# A Helix Against a Phenylalanine-Rich Face: Redesigning a Minibinder for an ABM Domain

One phenylalanine gives this site its character. It lies on a strand of the target, and the binder can use it twice: the ring offers a greasy surface, and the backbone offers a hydrogen bond. Most of what follows happens on the single helix laid across it.

The target is the ABM domain-containing protein from Marinoscillum, here perhaps one domain of it.

Target sequence: MTNQNIKEVVVYTLNEKVDPANAFAFVREILAGYHGVVSIETEQMLNDPLTYMDIIVWENAKQAQEAQQNFEKHPRASEFGHYFKETKFFAHFQPLQSN

The binder is an 81-residue minibinder.

Starting design: SKEEAEEKVSYLKALIIRSSSTLPFPVEESPKPPTEKMKELMKEIREVARKLSRVKDLAEVEKLAKEAKELLEKLKEELAQ

The predicted pose of the binder on its target:
């Protein structure tokens, strides 16, 4: 029986006036409030220095869904608009099946 | 203020996209197609997002925020069935 990790991909832009390190720290503090985060990687878009992609690995779909459903309940969720200008993409992905 | 309204719009649009982009499914069940009620709620939510993209007045942002919250709660209730 395989444990199916779920990837969460978020593409977003930062507000021009914020220090990127503070925005990345904010995301990680939000994630620390949930169970099931295996890892997070943050990549910068090659040709737009304000656009970033987070790839978050969750232990399973249930924990990812709980975080998604409870996003607004986080004590610091209201600060989101200070750091981030636009969320361009958000989705959860499962592994392709293997034979 | 204009900046305050813009930050609130950014948050609300992110909340909408994060709450509606993938319907949650139990790990032990196959995904199900959305119900007609869910489709209607998603249409209403997309309309709120469209209005948020054009709004500049903080009072109107607060009105749209209330509408969005009510629609997202209805969507959550429909998913729980």
């Amino acid at each position: 029986m395989t444990n199916q990790n779920i990837k969460e991909v978020v593409v977003y832009t930062l507000n021009e006036k914020v220090d990127p390190a503070n925005a990345f720290a904010f995301v990680r503090e939000i994630l620390a409030g949930y169970h099931g985060v295996v890892s997070i990687e943050t990549e910068q878009m090659l040709n737009d220095p304000l656009t970033y992609m987070d790839i978050i690995v969750w232990e399973n779909a249930k924990q990812a869904q709980e975080a998604q459903q409870n996003f607004e309940k986080h004590p610091r969720a209201s600060e989101f608009g200070h750091y981030f200008k636009e969320t361009k993409f958000f989705a959860h992905f499962q592994p392709l099946q293997s034979n | 203020s204009k900046e305050e309204a813009e930050e609130k719009v950014s948050y609300l649009k992110a909340l909408i996209i994060r709450s509606s982009s993938t319907l949650p499914f139990p790990v032990e069940e196959s995904p199900k197609p959305p119900t007609e009620k869910m489709k209607e709620l998603m249409k209403e939510i997309r309309e709120v997002a469209r209005k948020l993209s054009r709004v500049k007045d903080l009072a109107e942002v607060e009105k749209l925020a209330k509408e969005a919250k009510e629609l997202l709660e209805k969507l959550k209730e429909e998913l729980a069935q």

That phenylalanine is the target's F90. Around it sit F71, E72 and F80, the glutamines Q65, Q68 and Q69, and the strand residues T87 and H92. The binder meets them almost entirely with helix 1. Every structure here is a computer prediction, and each verdict on binding comes from how the predicted interface scores, not from an experiment.

## The F71 and F80 patch

Is S10A/Y11F/L15I/P24F an upgrade over the starting design, our first incumbent? All four positions are on helix 1. The side chain of S10 hydrogen-bonds to the backbone of the target's F84 and K85, Y11 lies against F71, A77 and F80, L15 rests on E72, and P24 only grazes Q69.

Result: No, it's a predicted sideways move, and the incumbent stays. A10 loses the hydrogen bonds but still rests on K85. F11 keeps its three partners and adds E72 and S78, I15 adds F71, and F24 finds no lasting contact. Extra nonpolar contact may offset the lost polar ones, though four edits at once can't be separated.

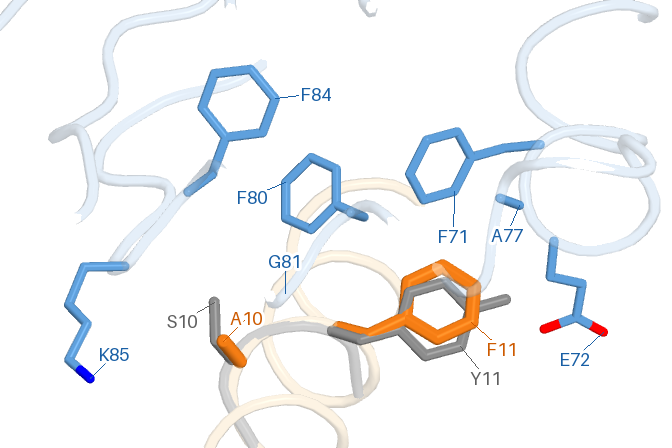
Close-up of S10A and Y11F near the target's F71, F80, F84 and K85, with the old side chains gray, the new ones orange and the target's residues blue. Each close-up shows one of several predicted models, with close polar atoms joined by dashes; the text goes by what most predictions agree on, which may be fewer bonds.

Would E7S/A14M/S21F/P24N hurt how this binder sticks to the target? In the incumbent, E7 sits against G81 and H82, A14 touches F80, and P24 brushes Q69. S21 uses F90 both ways, packing on it and hydrogen-bonding to its backbone through the side chain.

Result: Yes, it's predicted to hurt, so the incumbent stays. The model gives no bound arrangement reliable enough to read new contacts from. One plausible factor is that phenylalanine at 21 cannot make serine's side-chain hydrogen bond, but the variant doesn't isolate that edit.

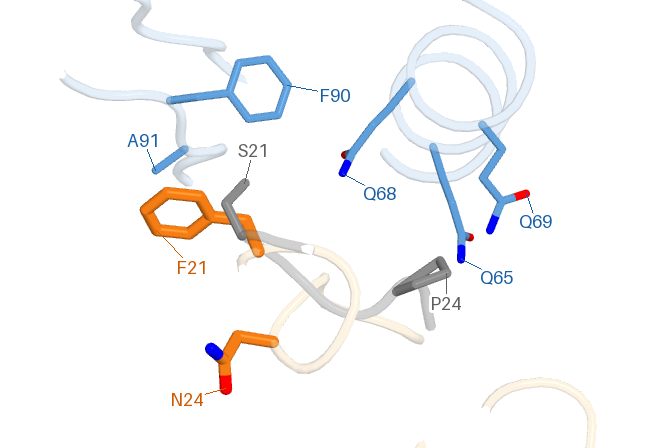
Close-up of S21F and P24N, with the target's Q65, Q68, Q69, F90 and A91.

In the computational model, does Y11I/I17A tighten or loosen the complex? Y11 covers F71, A77 and F80, while I17, further along the same helix, packs against T87.

Result: It loosens the modelled complex by a wide margin, and the incumbent stays. No trustworthy pose remains to show new contacts. Isoleucine has no aromatic ring to set against F71 and F80, and alanine is smaller than isoleucine; either loss could contribute.

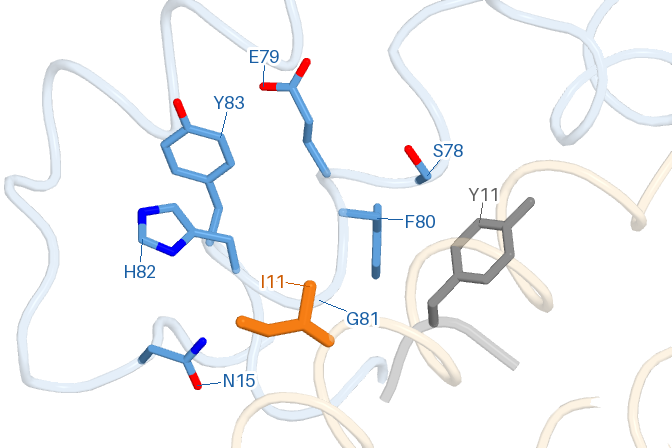
Close-up of Y11I, laid onto the earlier design's pose, with the target's F80, G81 and H82 among the residues drawn.

## From Q68 to F90

Suppose R18A were introduced into the binder. What would happen to its binding? R18 is busy: it forms a salt bridge with the target's E8, its backbone hydrogen-bonds to Q68, and its side chain packs on F71 and F90.

Result: It would likely improve, and R18A is carried forward. A18 still packs on Q68 and F90. Nearby, S19 gains a hydrogen bond to Q68, and T22 now packs on F90 and H92, while Y11 loses A77 and I17 loses T87. A small, uncharged side chain may simply suit the space beside F90 better than a long, charged one.

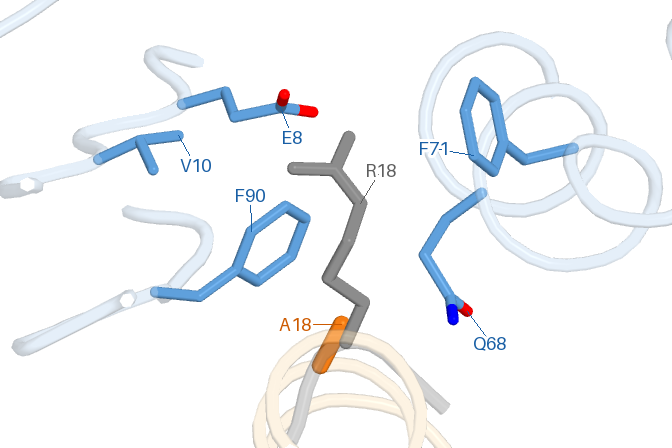
Close-up of R18A, with the target's E8, V10, Q68, F71 and F90.

Which direction does the affinity for the target move with A14M/P26Q? A14 reaches only F80, and P26, near the end of helix 1, has no lasting contact.

Result: Upward in the prediction, and by a lot, so both edits join R18A in the incumbent. M14 spans F71, F80 and T87, and Q26 packs on Q65 and hydrogen-bonds to it. Y11 regains A77 and L15 regains E72. Methionine's longer nonpolar side chain probably helps against the two phenylalanines, but the two edits arrive together and share the credit.

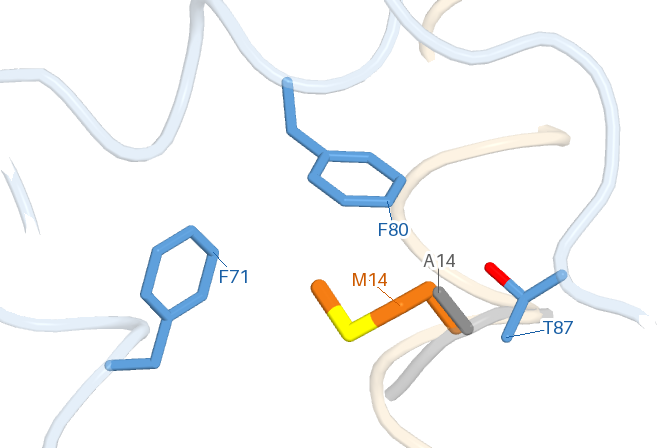
Close-up of A14M, with the target's F71, F80 and T87.

I'm planning to introduce I17L. What happens to binding? I17 packs on T87, and this is the only edit.

Result: Binding is expected to stay put, and so does the incumbent. L17 holds T87 and adds F90. M14 and S21 also pick up F90, and S21's side chain hydrogen-bonds to the backbone of H92. In exchange, M14 loses T87, A18 loses Q68 and T22 loses F90. The gains and losses may roughly cancel.

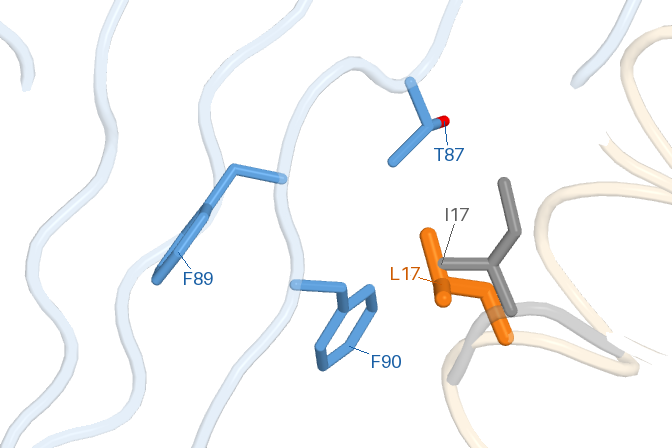
Close-up of I17L, with the target's T87, F89 and F90.

## The E72 edge and the third helix

Is L15V an upgrade over the incumbent for binding? L15 packs on the target's E72.

Result: No, it's a large predicted downgrade, and the incumbent stays. With no dependable pose, the replacement's contacts can't be read. Valine is smaller than leucine, so it may fill this spot less well.

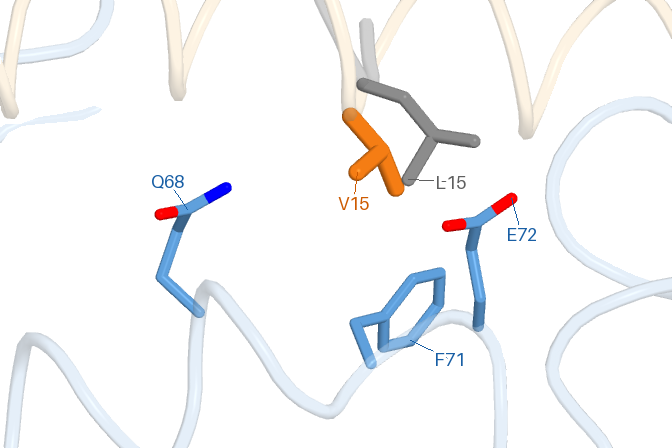
Close-up of L15V, laid onto the earlier design's pose, with the target's Q68, F71 and E72.

Would K74E hurt how this binder sticks to the target? K74 is on helix 3 and has no lasting contact with the target, so the edit reverses a charge away from the main interface.

Result: No, likely no real effect, and the incumbent stays. E74 also touches nothing. F25 gains packing on H92, without a predicted benefit. The lack of direct contact on either side of the edit fits the flat outcome.

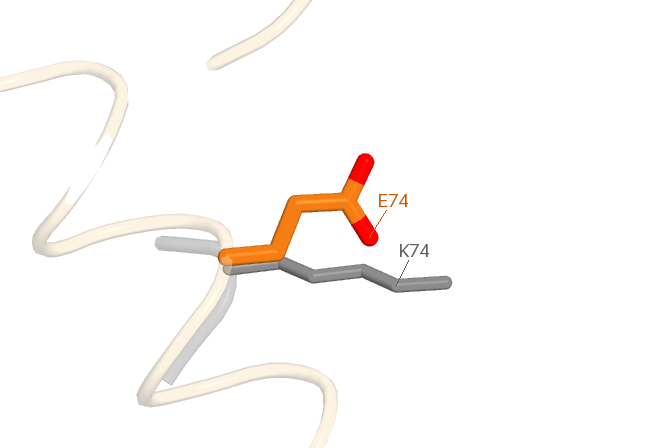
Close-up of K74E, where no target residue is close enough to be drawn.

## Along the length of helix 1

In the computational model, does E7N/M14I/L23H/F25L tighten or loosen the complex? E7 packs on G81 and H82, and M14 on F71, F80 and T87. L23 lightly touches Q69, and F25 does the same with Q65 and Q94.

Result: It loosens the modelled complex severely, and the incumbent stays. The prediction offers no pose worth interpreting. The edits remove a charge, a long flexible side chain, a nonpolar residue and an aromatic ring, and nothing here says which loss matters most.

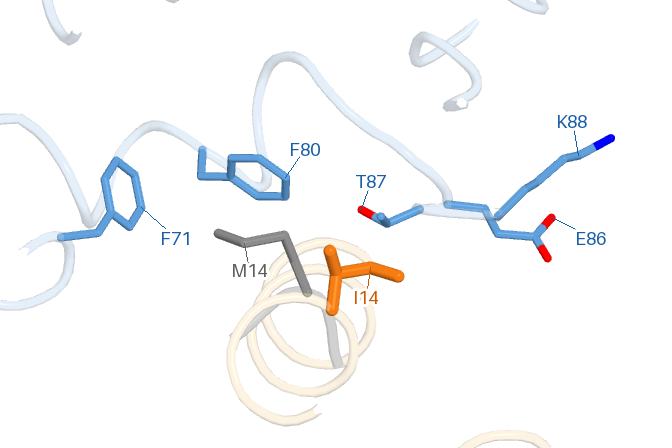
Close-up of M14I, laid onto the earlier design's pose, with the target's F71, F80, E86, T87 and K88.

Suppose S19Y were introduced. What would happen to binding? S19 hydrogen-bonds to the target's Q68.

Result: It would probably weaken, and the incumbent stays. Y19 has only glancing contact with Q68, Q69 and E72. Elsewhere the model gains a salt bridge from E3 to K17, a hydrogen bond from A18's backbone to Q68, and packing of T22 on Q68, yet the variant still ranks lower. The bulkier tyrosine may cost more by giving up serine's hydrogen bond than those gains return.

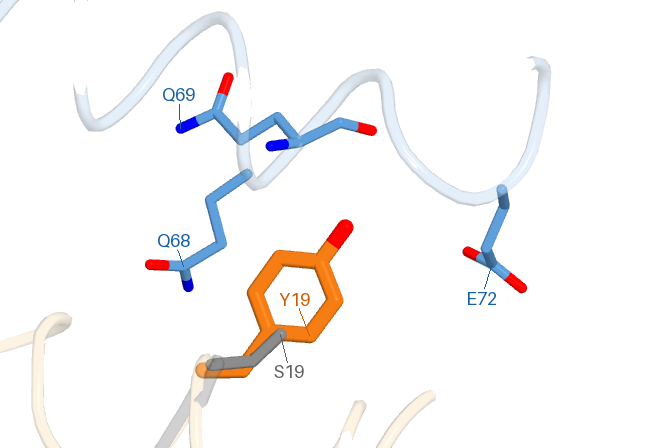
Close-up of S19Y, with the target's Q68, Q69 and E72.

Which direction does affinity move with M14Y/A18M? M14 spans F71, F80 and T87, while A18 packs on Q68 and F90.

Result: Nowhere, by this prediction; the incumbent stays. Y14 keeps all three partners and adds F90, and M18 adds F71. L15 also gains F71, and S21 gains F90. Contact increases without a predicted gain, and the contacts don't explain why.

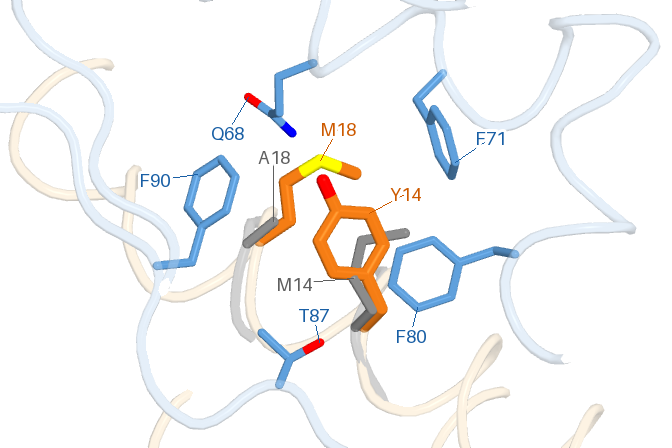
Close-up of M14Y and A18M, with the target's Q68, F71, F80, T87 and F90.

## Y11, I17 and their neighbors

I'm planning to introduce Y11N/I17N. What happens to binding? Y11 packs on F71, A77 and F80, and I17 on T87.

Result: Binding is predicted to decrease sharply, and the incumbent stays. The model can't place the variant with confidence. Asparagine is polar and has no aromatic ring, a poor exchange beside two phenylalanines, though the paired edits can't be told apart.

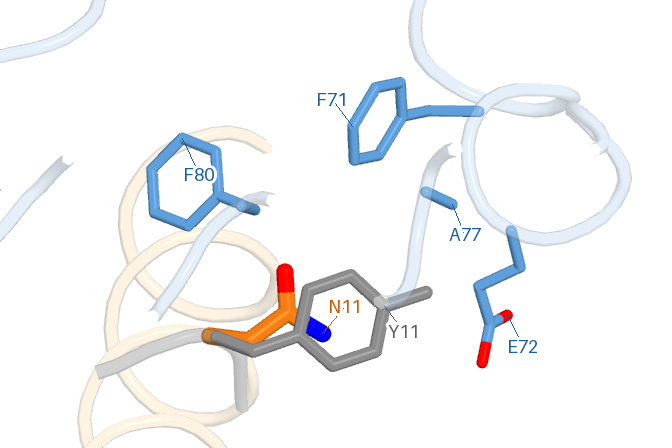
Close-up of Y11N, laid onto the earlier design's pose, with the target's F71, E72, A77 and F80.

Is E7Y/I17S an upgrade over the incumbent? E7 lies against G81 and H82, and I17 against T87.

Result: No, it's a steep predicted downgrade, and the incumbent stays. Again the new contacts are too uncertain to read. Serine is smaller and more polar than isoleucine, which may weaken the contact near T87; the share owed to E7Y is unknown.

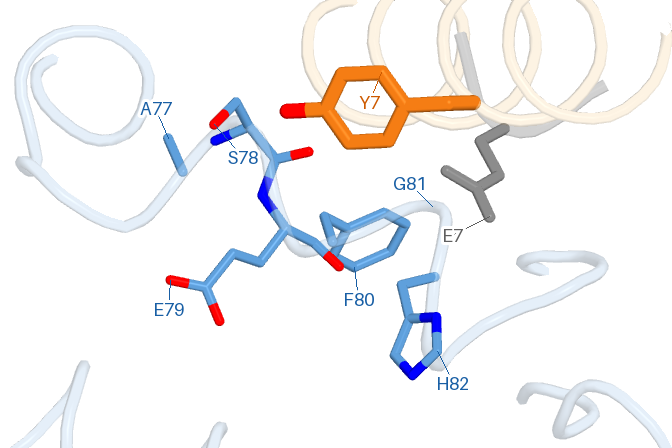
Close-up of E7Y, laid onto the earlier design's pose, with the target's F80, G81 and H82 among the residues drawn.

Would L15M/L23F hurt how the binder sticks? L15 packs on E72, and L23 just reaches Q69.

Result: Yes, it's predicted to hurt badly, and the incumbent stays. There is no reliable pose to consult. Both replacements are nonpolar, so simple polarity doesn't account for the fall, and the contacts leave it unexplained.

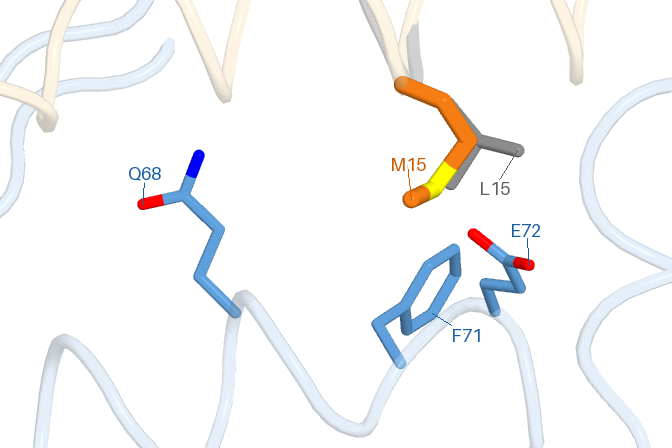
Close-up of L15M, with the target's Q68, F71 and E72.

## The K85 end, the F90 strand and position 24

Does S10A/I17L/E29Q/A65V tighten or loosen the modelled complex? S10's side chain hydrogen-bonds to the backbone of F84 and K85, I17 packs on T87, and E29 skims Q94. A65, on helix 3, has no lasting contact.

Result: It tightens the complex in the model, and all four edits are carried forward. A10 makes only light contact with F80, G81, F84 and K85. L17 packs on T87, F89 and F90, Q29 shifts to light contact with A61 and Q65, and V65 still touches nothing. F25 gains H92. L17's wider nonpolar contact may contribute, but I17L alone made no clear difference earlier, so the credit belongs to the group.

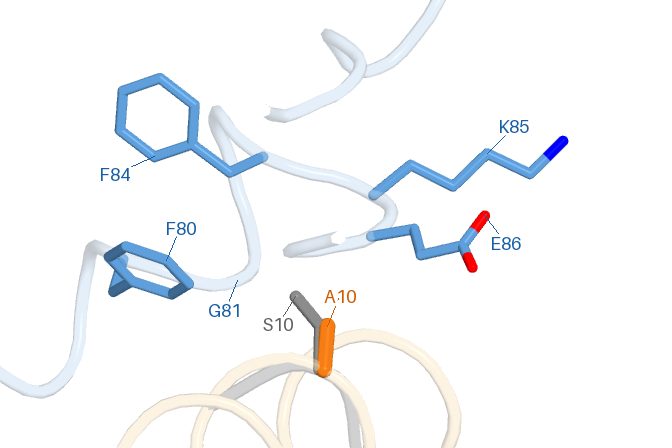
Close-up of S10A, with the target's F80, G81, F84, K85 and E86.

Suppose P24F were introduced on its own. What would happen to binding? P24 has no steady partner on the target.

Result: It would likely improve, and P24F is carried forward. F24 makes no lasting contact either. Around it, S21 gains packing on F90 and T22 gains Q65 and Q68, while T22 loses its hydrogen bond to Q68 and its packing on F90. Any benefit looks indirect, and the contacts don't settle the cause.

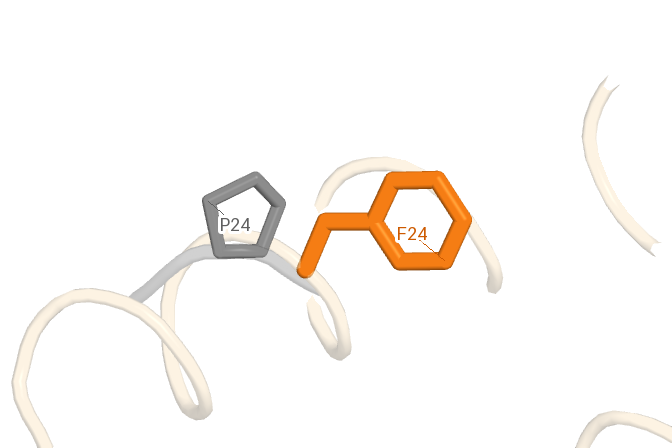
Close-up of P24F, where no target residue is close enough to be drawn.

Which direction does affinity move with M14I/L15R? M14 packs on F71, F80 and T87, and L15 on E72.

Result: Downward, by a large predicted margin, and the incumbent stays. No believable pose emerges. An arginine might be expected to welcome E72's opposite charge, but any such attraction evidently doesn't rescue this pair of edits. Losing leucine's nonpolar character may be part of the cost.

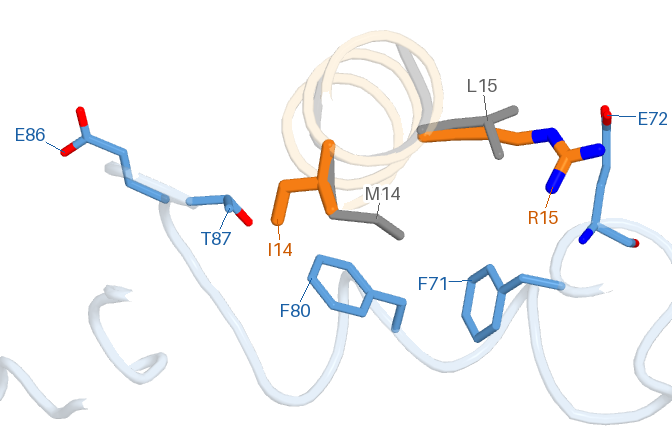
Close-up of M14I and L15R, laid onto the earlier design's pose, with the target's F71, E72, F80, E86 and T87.

## The finished interface

The overall best carries S10A/A14M/I17L/R18A/P24F/P26Q/E29Q/A65V and is predicted to bind far better than the starting design.

Final design: SKEEAEEKVAYLKMLILASSSTLFFQVEQSPKPPTEKMKELMKEIREVARKLSRVKDLAEVEKLVKEAKELLEKLKEELAQ

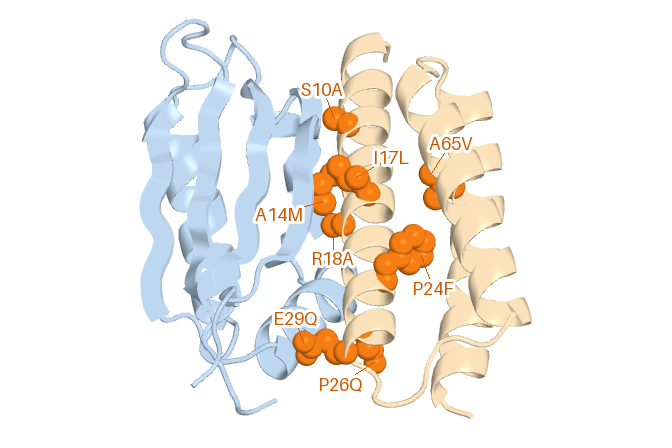
The whole final complex, with the target pale blue, the binder pale orange and the side chains that differ from the start shown as orange spheres.

## What this target wants from a binder

The predictions favor one helix with a nonpolar stripe and a few well-placed polar groups. Y11 and M14 cover F71 and F80. An aromatic residue looks suitable at 11, where phenylalanine appears in a variant that holds level, while isoleucine and asparagine appear only in steep losses, each alongside a change at 17. At 14, methionine arrives with the largest gain but also features in a weaker group; tyrosine appears in a level variant, and isoleucine only in poor ones.

Position 15 is the most sensitive. Leucine is favored beside E72, and valine alone is costly. Methionine and arginine also fall in failing variants, though with partners, while isoleucine is part of a level one. At 17, leucine or isoleucine is favored near T87 and F90; alanine, asparagine and serine appear only in large losses, never alone.

Near F90, small residues do well. A18 is a clear predicted gain over arginine, and S19, which hydrogen-bonds to Q68, is preferred to tyrosine. S21 both packs on F90 and bonds to its backbone, so keeping it is sensible, although its one replacement came in a group. Keeping E7 near G81 and H82 and F25 near Q65 and H92 is also the cautious choice, since their replacements appear only in losing groups.

What the predictions advise against is shrinking or adding polarity to the nonpolar stripe, or crowding position 19. They also warn against counting contacts: some variants gain them without improving, and P24F improves without touching the target.